The target is an Ig-like domain-containing protein.

Target sequence: MLTSTTPEDLAAAGQDGTYRCWATAYPLHETSSIPLGAHDATSPRLALRWLRERTRNVTDQLDMAYAQPGRYWLRDETEHERALAYLTTSTAYQLTLHDENTRYVLVAYPPGVTS

Starting minibinder sequence: DEEANIVEVTLNFEGLEPGRQYRVQVFINNDGSESVTEGMLLPRVRSGRFSFDVQRGSDARIVIRRLGEPRVLNEVTLRDVRADELEVVVRARN

Predicted complex (target, then binder):
Amino acid sequence: MLTSTTPEDLAAAGQDGTYRCWATAYPLHETSSIPLGAHDATSPRLALRWLRERTRNVTDQLDMAYAQPGRYWLRDETEHERALAYLTTSTAYQLTLHDENTRYVLVAYPPGVTS
Amino acid sequence: DEEANIVEVTLNFEGLEPGRQYRVQVFINNDGSESVTEGMLLPRVRSGRFSFDVQRGSDARIVIRRLGEPRVLNEVTLRDVRADELEVVVRARN
Repeated sequence: MLTSTTPEDLAAAGQDGTYRCWATAYPLHETSSIPLGAHDATSPRLALRWLRERTRNVTDQLDMAYAQPGRYWLRDETEHERALAYLTTSTAYQLTLHDENTRYVLVAYPPGVTS
Repeated sequence: DEEANIVEVTLNFEGLEPGRQYRVQVFINNDGSESVTEGMLLPRVRSGRFSFDVQRGSDARIVIRRLGEPRVLNEVTLRDVRADELEVVVRARN
């Protein structure tokens, strides 16, 4: 008996395909954090798309000097390919941005991460 | 192409106070399936930019507040979003 009937259907039936993405701001002088959003992506490429969009949102709000690492990351095709490789092999990917008094952490967490 | 049904919406907020934190929430409805995305703005000038994705055909309700305050500074509704990219200007209360 064919269950799900296609290769794509069979793959979906056998795995959680959710790439969990989120971003958080951590002000240096506070113990609380500020959630910057979350997203459940269905693929590594869509997870990276979310990371790029949120990185751009954060970077656009930083003073020019603090924005440069984010600007560089946004243009770094080699690093984006590395991020895709992480996510495709069930390895979480994280980047961190800073301004004078806040650390921003952005994460994509693939399905199937194990010890 | 898994991105073929995605519309990128860019919000350009105006009338912001530099140095003040704002919370943006976007309530998305795609054919009855509901989700929320949100973010923070800490503008250095009187404007701020926030981008998000929706599936083509979605409705989106955008709400901006000062962080930690209940009062809505503005609310914008987008219906049946189908453009490949969409840019919207949202003016916060002065």

Nothing here has been measured: all structures and outcomes are computed predictions.

How does E8D/V36S, in the binder's first and third strands, compare with the starting design?

Prediction: The mutant ranks lower and is dropped. Binder Glu8 forms a salt bridge with target Arg56, despite lying near the like-charged Glu53, while binder Val36 only grazes target Ala38. The mutant cannot be placed reliably, so its contacts are unknown. The shorter aspartate may fall short of Arg56, or serine may weaken its strand, but the two effects cannot be separated.

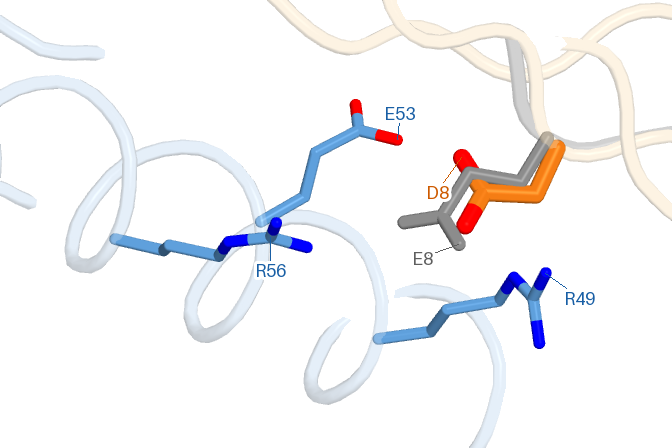
E8D near target Arg49, Glu53 and Arg56, with the old side chain gray, the new one orange and target residues blue. Throughout, dashed lines are the polar contacts of just the one model drawn; the description keeps to bonds found in a majority of the models.

What does E2V do in the binder's N-terminal loop?

Prediction: Predicted affinity is much lower, and the starting design remains the running best. Binder Glu2 hydrogen-bonds to target Ser43 and rests against Leu46. The mutant's placement is uncertain, but valine has no polar side-chain group, so losing that bond is a plausible cause.

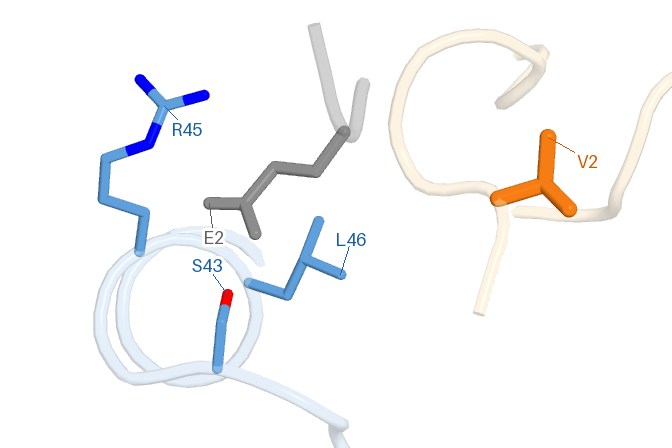
E2V laid onto the earlier design's pose, with target Ser43, Arg45 and Leu46.

How does S51D fare in the fourth strand?

Prediction: It comes out far behind and is discarded. Binder Ser51 shares a backbone hydrogen bond with target Asn57, and the mutant yields no trustworthy arrangement. Aspartate may be unwelcome because it suits strands poorly and brings negative charge toward target Glu53.

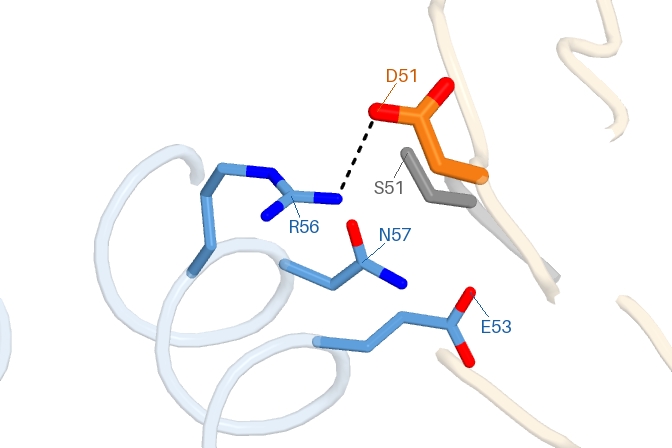
S51D with target Glu53, Arg56 and Asn57.

What follows from E38S/F52N, in the third and fourth strands?

Prediction: The calculation strongly disfavors the pair, which is set aside. Binder Glu38 pairs backbone to backbone with target Gly37 and has a backbone hydrogen bond with Arg54, whereas binder Phe52 just brushes target Glu53. No dependable complex emerges. Either mutation could be responsible, and replacing the large, hydrophobic phenylalanine might disturb the binder's own fold.

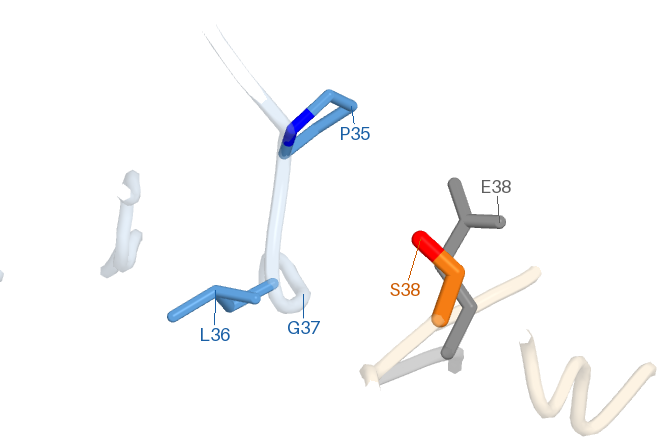
E38S with target Pro35, Leu36 and Gly37.

Where does Q21R/M40V, changing a loop and the third strand, rank?

Prediction: It ranks higher and becomes the running best. Binder Gln21 has no lasting contact, but Arg21 forms a salt bridge with target Glu30 and lies against Ile34. Binder Met40 touches target Ile34 and Tyr104, with a backbone hydrogen bond to Gln61. Val40 instead packs against Ile34 and Leu36 and pairs with the Leu36 backbone, as suits a strand-favoring residue.

Elsewhere, binder Leu42 meets target Tyr104 and binder Leu67 leaves Ile34. Binder Arg49 gains a salt bridge with target Asp60, though it nears the like-charged Arg56. Neither mutation can be credited alone.

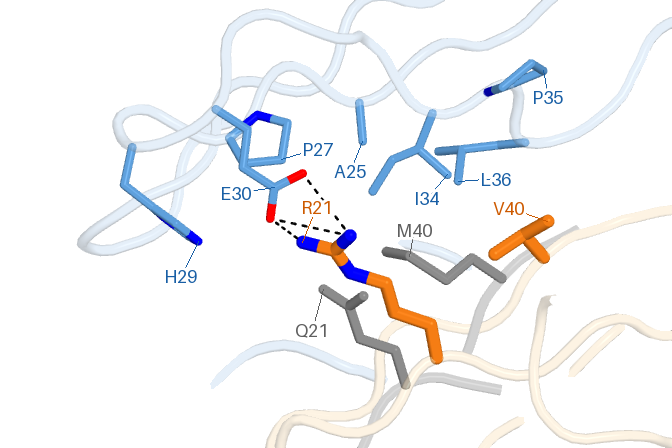
Q21R/M40V with target residues including Glu30, Ile34, Pro35 and Leu36.

What is the effect of R44K, in the loop after the third strand?

Prediction: Predicted affinity is much higher, and the mutation is carried forward. Binder Arg44 has a salt bridge with target Asp99 and a hydrogen bond to Asn101. Lys44 keeps both, while adding backbone pairing with Gln61 and packing against Leu62. The slimmer lysine probably lets the loop sit closer, outweighing the lost contact between binder Leu42 and target Tyr104.

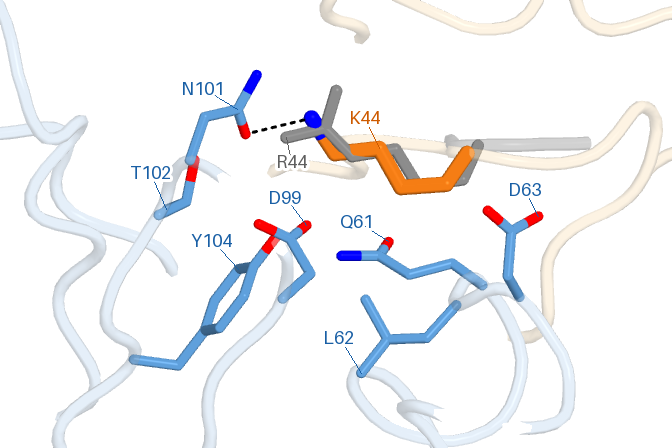
R44K with target Gln61, Leu62, Asp63, Asp99 and Asn101.

How do the loop mutations R21H/K44R compare with the running best?

Prediction: They fall far behind and are not kept. Binder His21 loses the salt bridge with target Glu30 and hardly reaches Ile34. Binder Arg44 forms salt bridges with target Asp63 and Asp99 but gives up Gln61, Leu62 and Asn101. Binder Val40 also loses its backbone pairing, and Leu42 leaves target Ile34 and Leu36, although a little packing appears elsewhere. Undoing R44K probably accounts for some of the drop, while the share due to His21 is unknown.

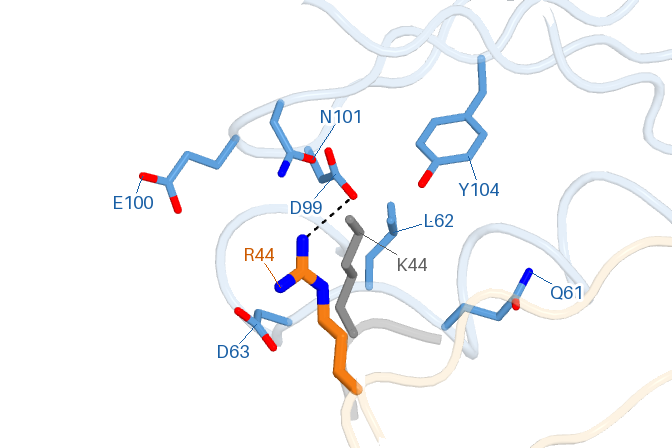
K44R with target Gln61, Leu62, Asp63, Asp99 and Asn101.

What happens with V45K, next along the loop from binder Lys44?

Prediction: The ranking is about level, so the running best stands. Binder Val45 rests on target Gln61, whereas Lys45 finds no lasting partner. Binder Lys44 loses its contacts with target Gln61, Leu62 and Asn101, and binder Ile6 gains packing against target Arg49. The contacts do not explain why these losses cost so little.

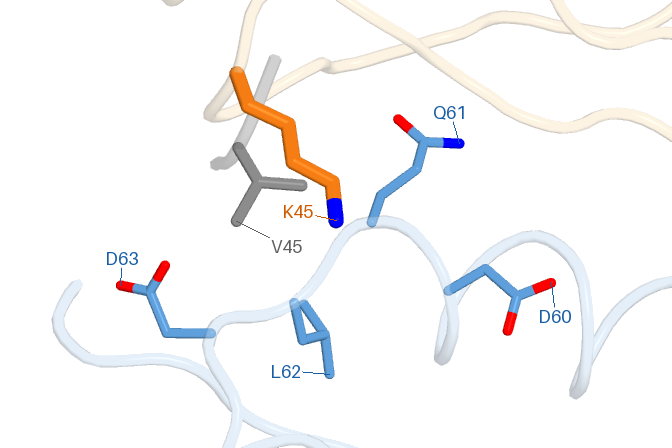
V45K with target Asp60, Gln61, Leu62 and Asp63.

What does E3D do near the binder's N-terminus?

Prediction: The mutant ranks much lower and is dropped. Binder Glu3 forms salt bridges with target Arg45 and Arg49. Asp3 keeps Arg45 and touches Leu46, but loses Arg49. Farther away, binder Glu38, Val40 and Lys44 lose hydrogen bonds, while Ser51 gains one to target Arg54. Charge alone seems insufficient: reaching Arg49 may take glutamate's extra length.

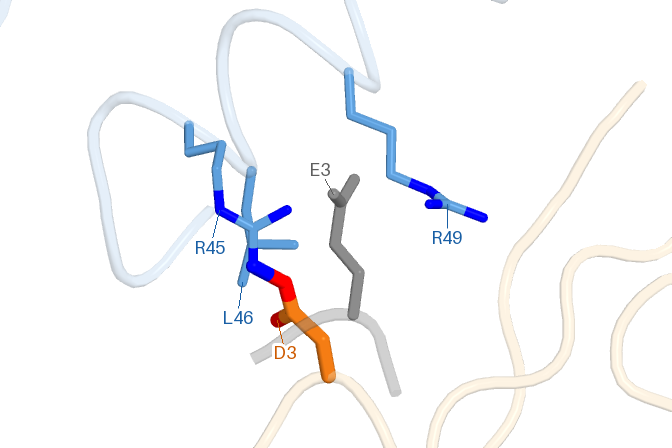
E3D with target Arg45, Leu46 and Arg49.

How does A92P fare in the binder's C-terminal loop?

Prediction: It comes out ahead and becomes the running best. Neither alanine nor proline makes lasting contact with the target here, so the interface offers no explanation. Proline might help by stiffening the binder's tail.

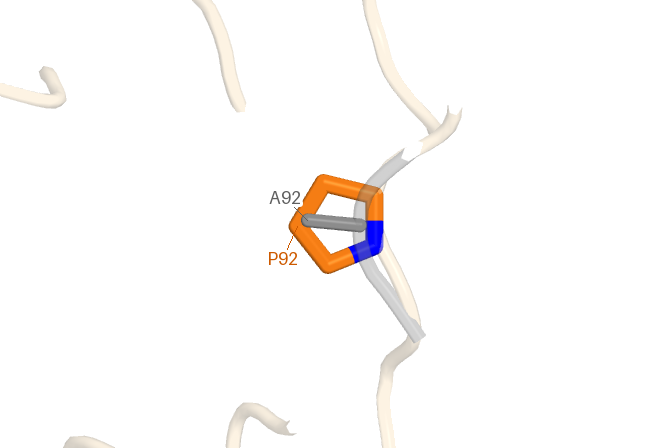
A92P, with no target residue near enough to be drawn.

What comes of changing two loops with E3V/K44H?

Prediction: Predicted affinity is far lower, so neither mutation stays. Binder Val3 cannot make the salt bridge with target Arg49 and only skims it and Leu46. Binder His44 retains the Gln61 pairing and Leu62 packing, but holds target Asp99 by a hydrogen bond instead of a salt bridge and loses Asn101. Binder Glu2, Leu42 and Val45 also shed contacts. Both mutations give up a charge pair, so either may contribute.

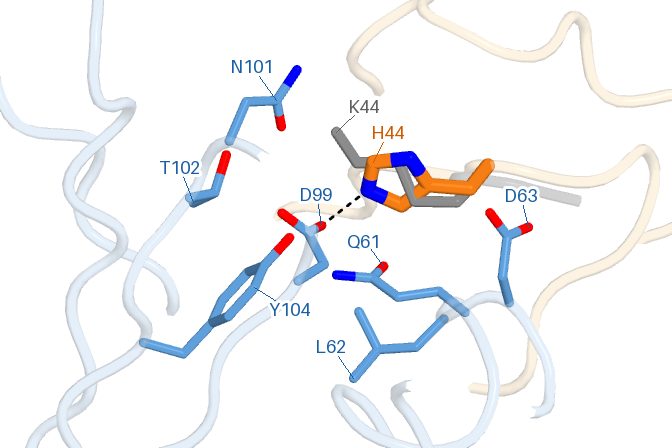
K44H with target Gln61, Leu62, Asp99 and Asn101.

Where does E38A/R49K, in the third and fourth strands, land?

Prediction: It is heavily disfavored by the calculation and is left behind. Binder Ala38 lacks the backbone hydrogen bond that Glu38 has with target Arg54. Binder Lys49 preserves the packing and salt bridge with target Asp60, but loses both the packing and the like-charge proximity with Arg56, which now hydrogen-bonds to binder Ser51. With the Asp60 bridge intact, suspicion leans toward E38A, though this pair cannot settle it.

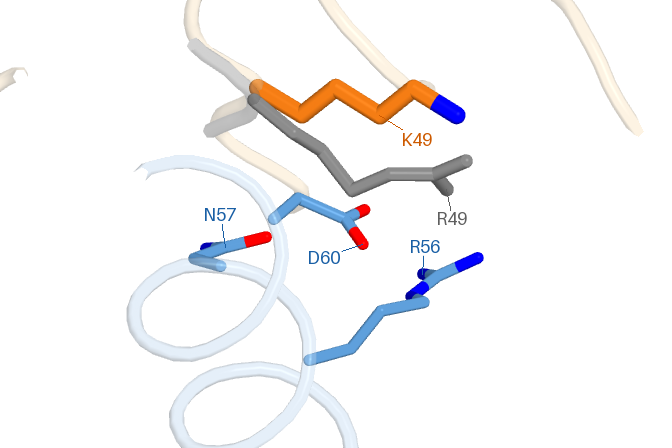
R49K with target Arg56, Asn57 and Asp60.

How does the fourth strand respond to F50L/D53S?

Prediction: The mutant comes out far behind and is discarded. Binder Phe50 lies against target Arg54, while Leu50 touches Asn57 instead. Binder Ser53 trades aspartate's salt bridge with target Arg49 for a hydrogen bond, and replaces the like-charge encounter with target Glu53 by a backbone hydrogen bond. Despite small gains elsewhere, binder Val40 and Leu42 lose contacts along the target strand bearing Leu36. Losing the ring, the charge or both could be the cause.

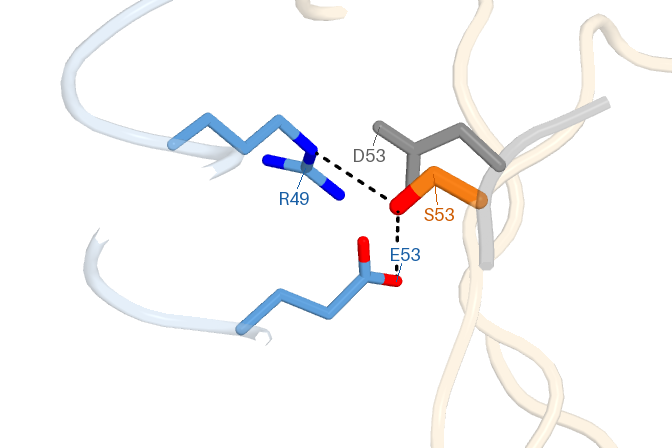
D53S with target Arg49 and Glu53.

What does V45K do now that the running best carries Pro92?

Prediction: This time it ranks lower, and valine stays. Binder Val45 packs against target Gln61 and Asp63, while Lys45 again has no lasting contact. Binder Lys44 once more loses Gln61 and Leu62. Valine appears to help seat this loop, although the earlier tie suggests that its value depends on the background.

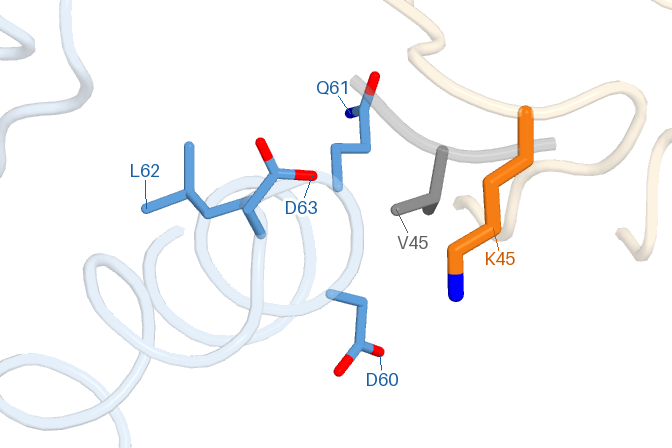
V45K beside target Asp60, Gln61, Leu62 and Asp63.

What is the outcome of the loop mutations E2Q/V45L?

Prediction: The pair ranks far lower and is not adopted. Binder Gln2 loses the hydrogen bond to target Ser43 and scarcely meets Leu46. Binder Leu45 leaves target Gln61 and only grazes Asp63. Binder Lys44 also comes off target Leu62, and binder Arg49 off target Arg56. Both replacements resemble the originals yet fail to reproduce their contacts, and the cost cannot be divided between them.

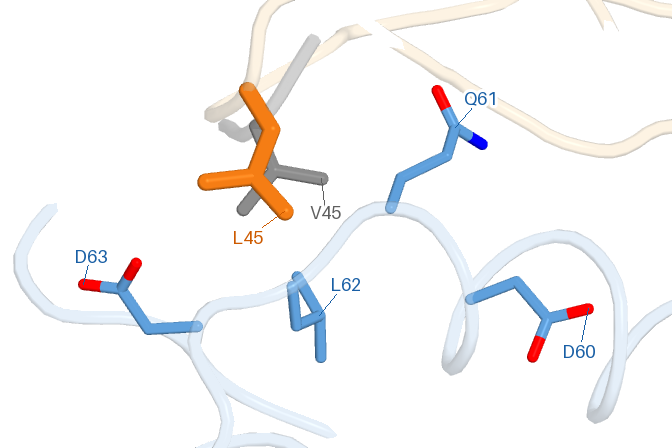
V45L with target Asp60, Gln61, Leu62 and Asp63.

How does I6Y fare in the first strand?

Prediction: Predicted affinity is much lower, so isoleucine remains. Binder Ile6 lightly touches target Leu46 and Arg49. Tyr6 packs against Leu46, but the distant contact between binder Val45 and target Gln61 disappears. The bulky ring may shift the whole binder, though the contacts alone hardly explain so large a drop.

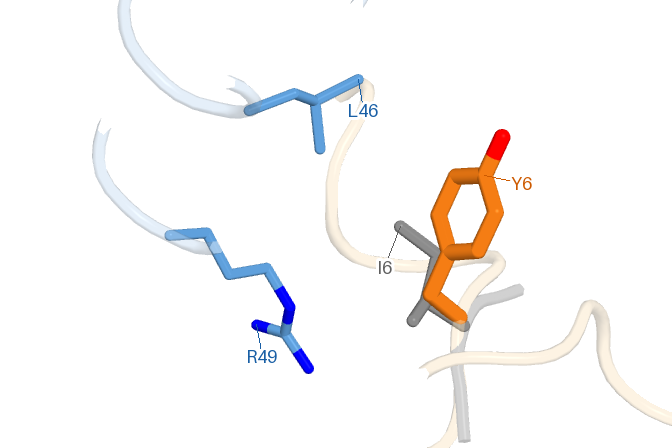
I6Y with target Leu46 and Arg49.

What does E38A do on its own?

Prediction: It lands far behind and is dropped. Binder Ala38 again lacks the backbone hydrogen bond with target Arg54, only brushing that residue and the stretch from Leu36 to Ala38. This mutation is therefore enough for a large predicted loss without R49K. Since the bond involves backbone, glutamate may act indirectly, by positioning the strand or attracting the arginine.

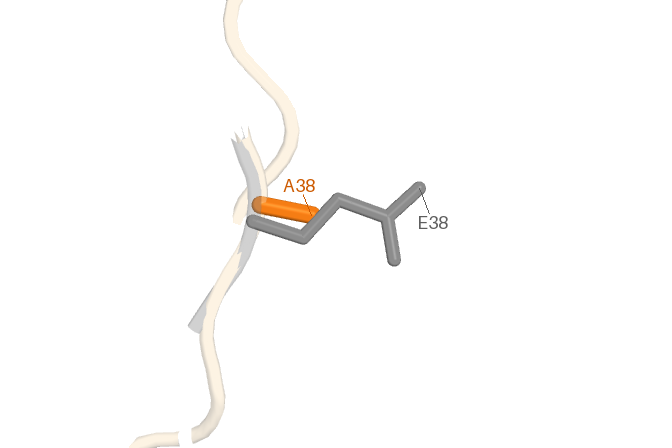
E38A, with no target residue within drawing range.

What is the effect of F50Y in the fourth strand?

Prediction: The calculation favors it, and it is kept. Binder Tyr50 lies against target Arg54 just as phenylalanine does. Binder Arg49 gains a backbone hydrogen bond with target Asn57 while losing its packing against Arg56, and binder Ser51 gains one with Arg54. The added hydroxyl shows no bond of its own, so the benefit may come from a better-seated strand.

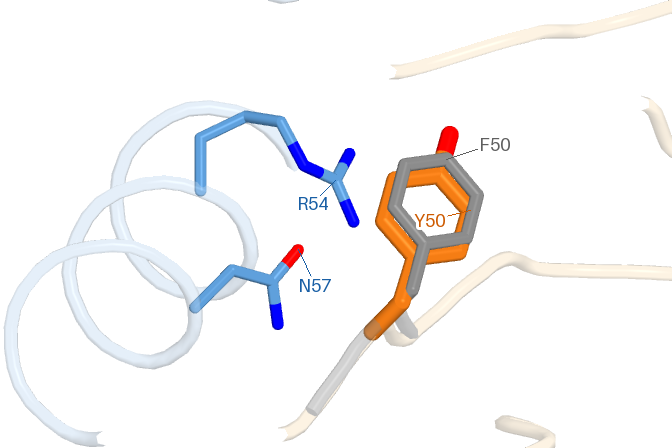
F50Y with target Arg54 and Asn57.

The best design overall carries Q21R/M40V/R44K/A92P/F50Y. It ranks far above the start, and its interface is predicted with confidence.

Final sequence: DEEANIVEVTLNFEGLEPGRRYRVQVFINNDGSESVTEGVLLPKVRSGRYSFDVQRGSDARIVIRRLGEPRVLNEVTLRDVRADELEVVVRPRN

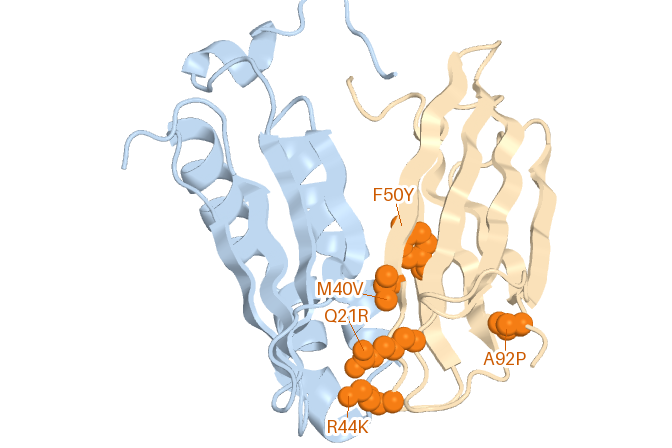
The whole final complex, with the target pale blue, the binder pale orange and side chains that differ from the start as orange spheres.

Along the target's arginine-rich helical surface, the predictions favor acidic binder residues: Glu2 at Ser43, Glu3 and Asp53 at Arg49, and Glu8 at Arg56. They also favor keeping binder Glu38, with an aromatic ring at position 50, preferably tyrosine, against target Arg54 and a small, neutral Ser51 beside Asn57.

The target's acidic sites suit positive binder side chains: Arg21 at Glu30, Arg49 at Asp60 and, most clearly, Lys44 at Asp99, where lysine also allows backbone pairing with Gln61. Binder Val40 and Leu42 supply hydrophobic cover for the target strand bearing Ile34 and Leu36, and compact Val45 fits against Gln61 and Asp63. Pro92 is favored away from the interface. Preferences at binder positions 8, 21, 40, 49 and 53 are less certain because they come from paired mutations, and Leu42 is untested.

The predictions argue against shortening or removing the acidic side chains at binder positions 2, 3 and 38, putting aspartate at 51 or tyrosine at 6, and returning to arginine at 44. Longer side chains at 45 bring no predicted gain.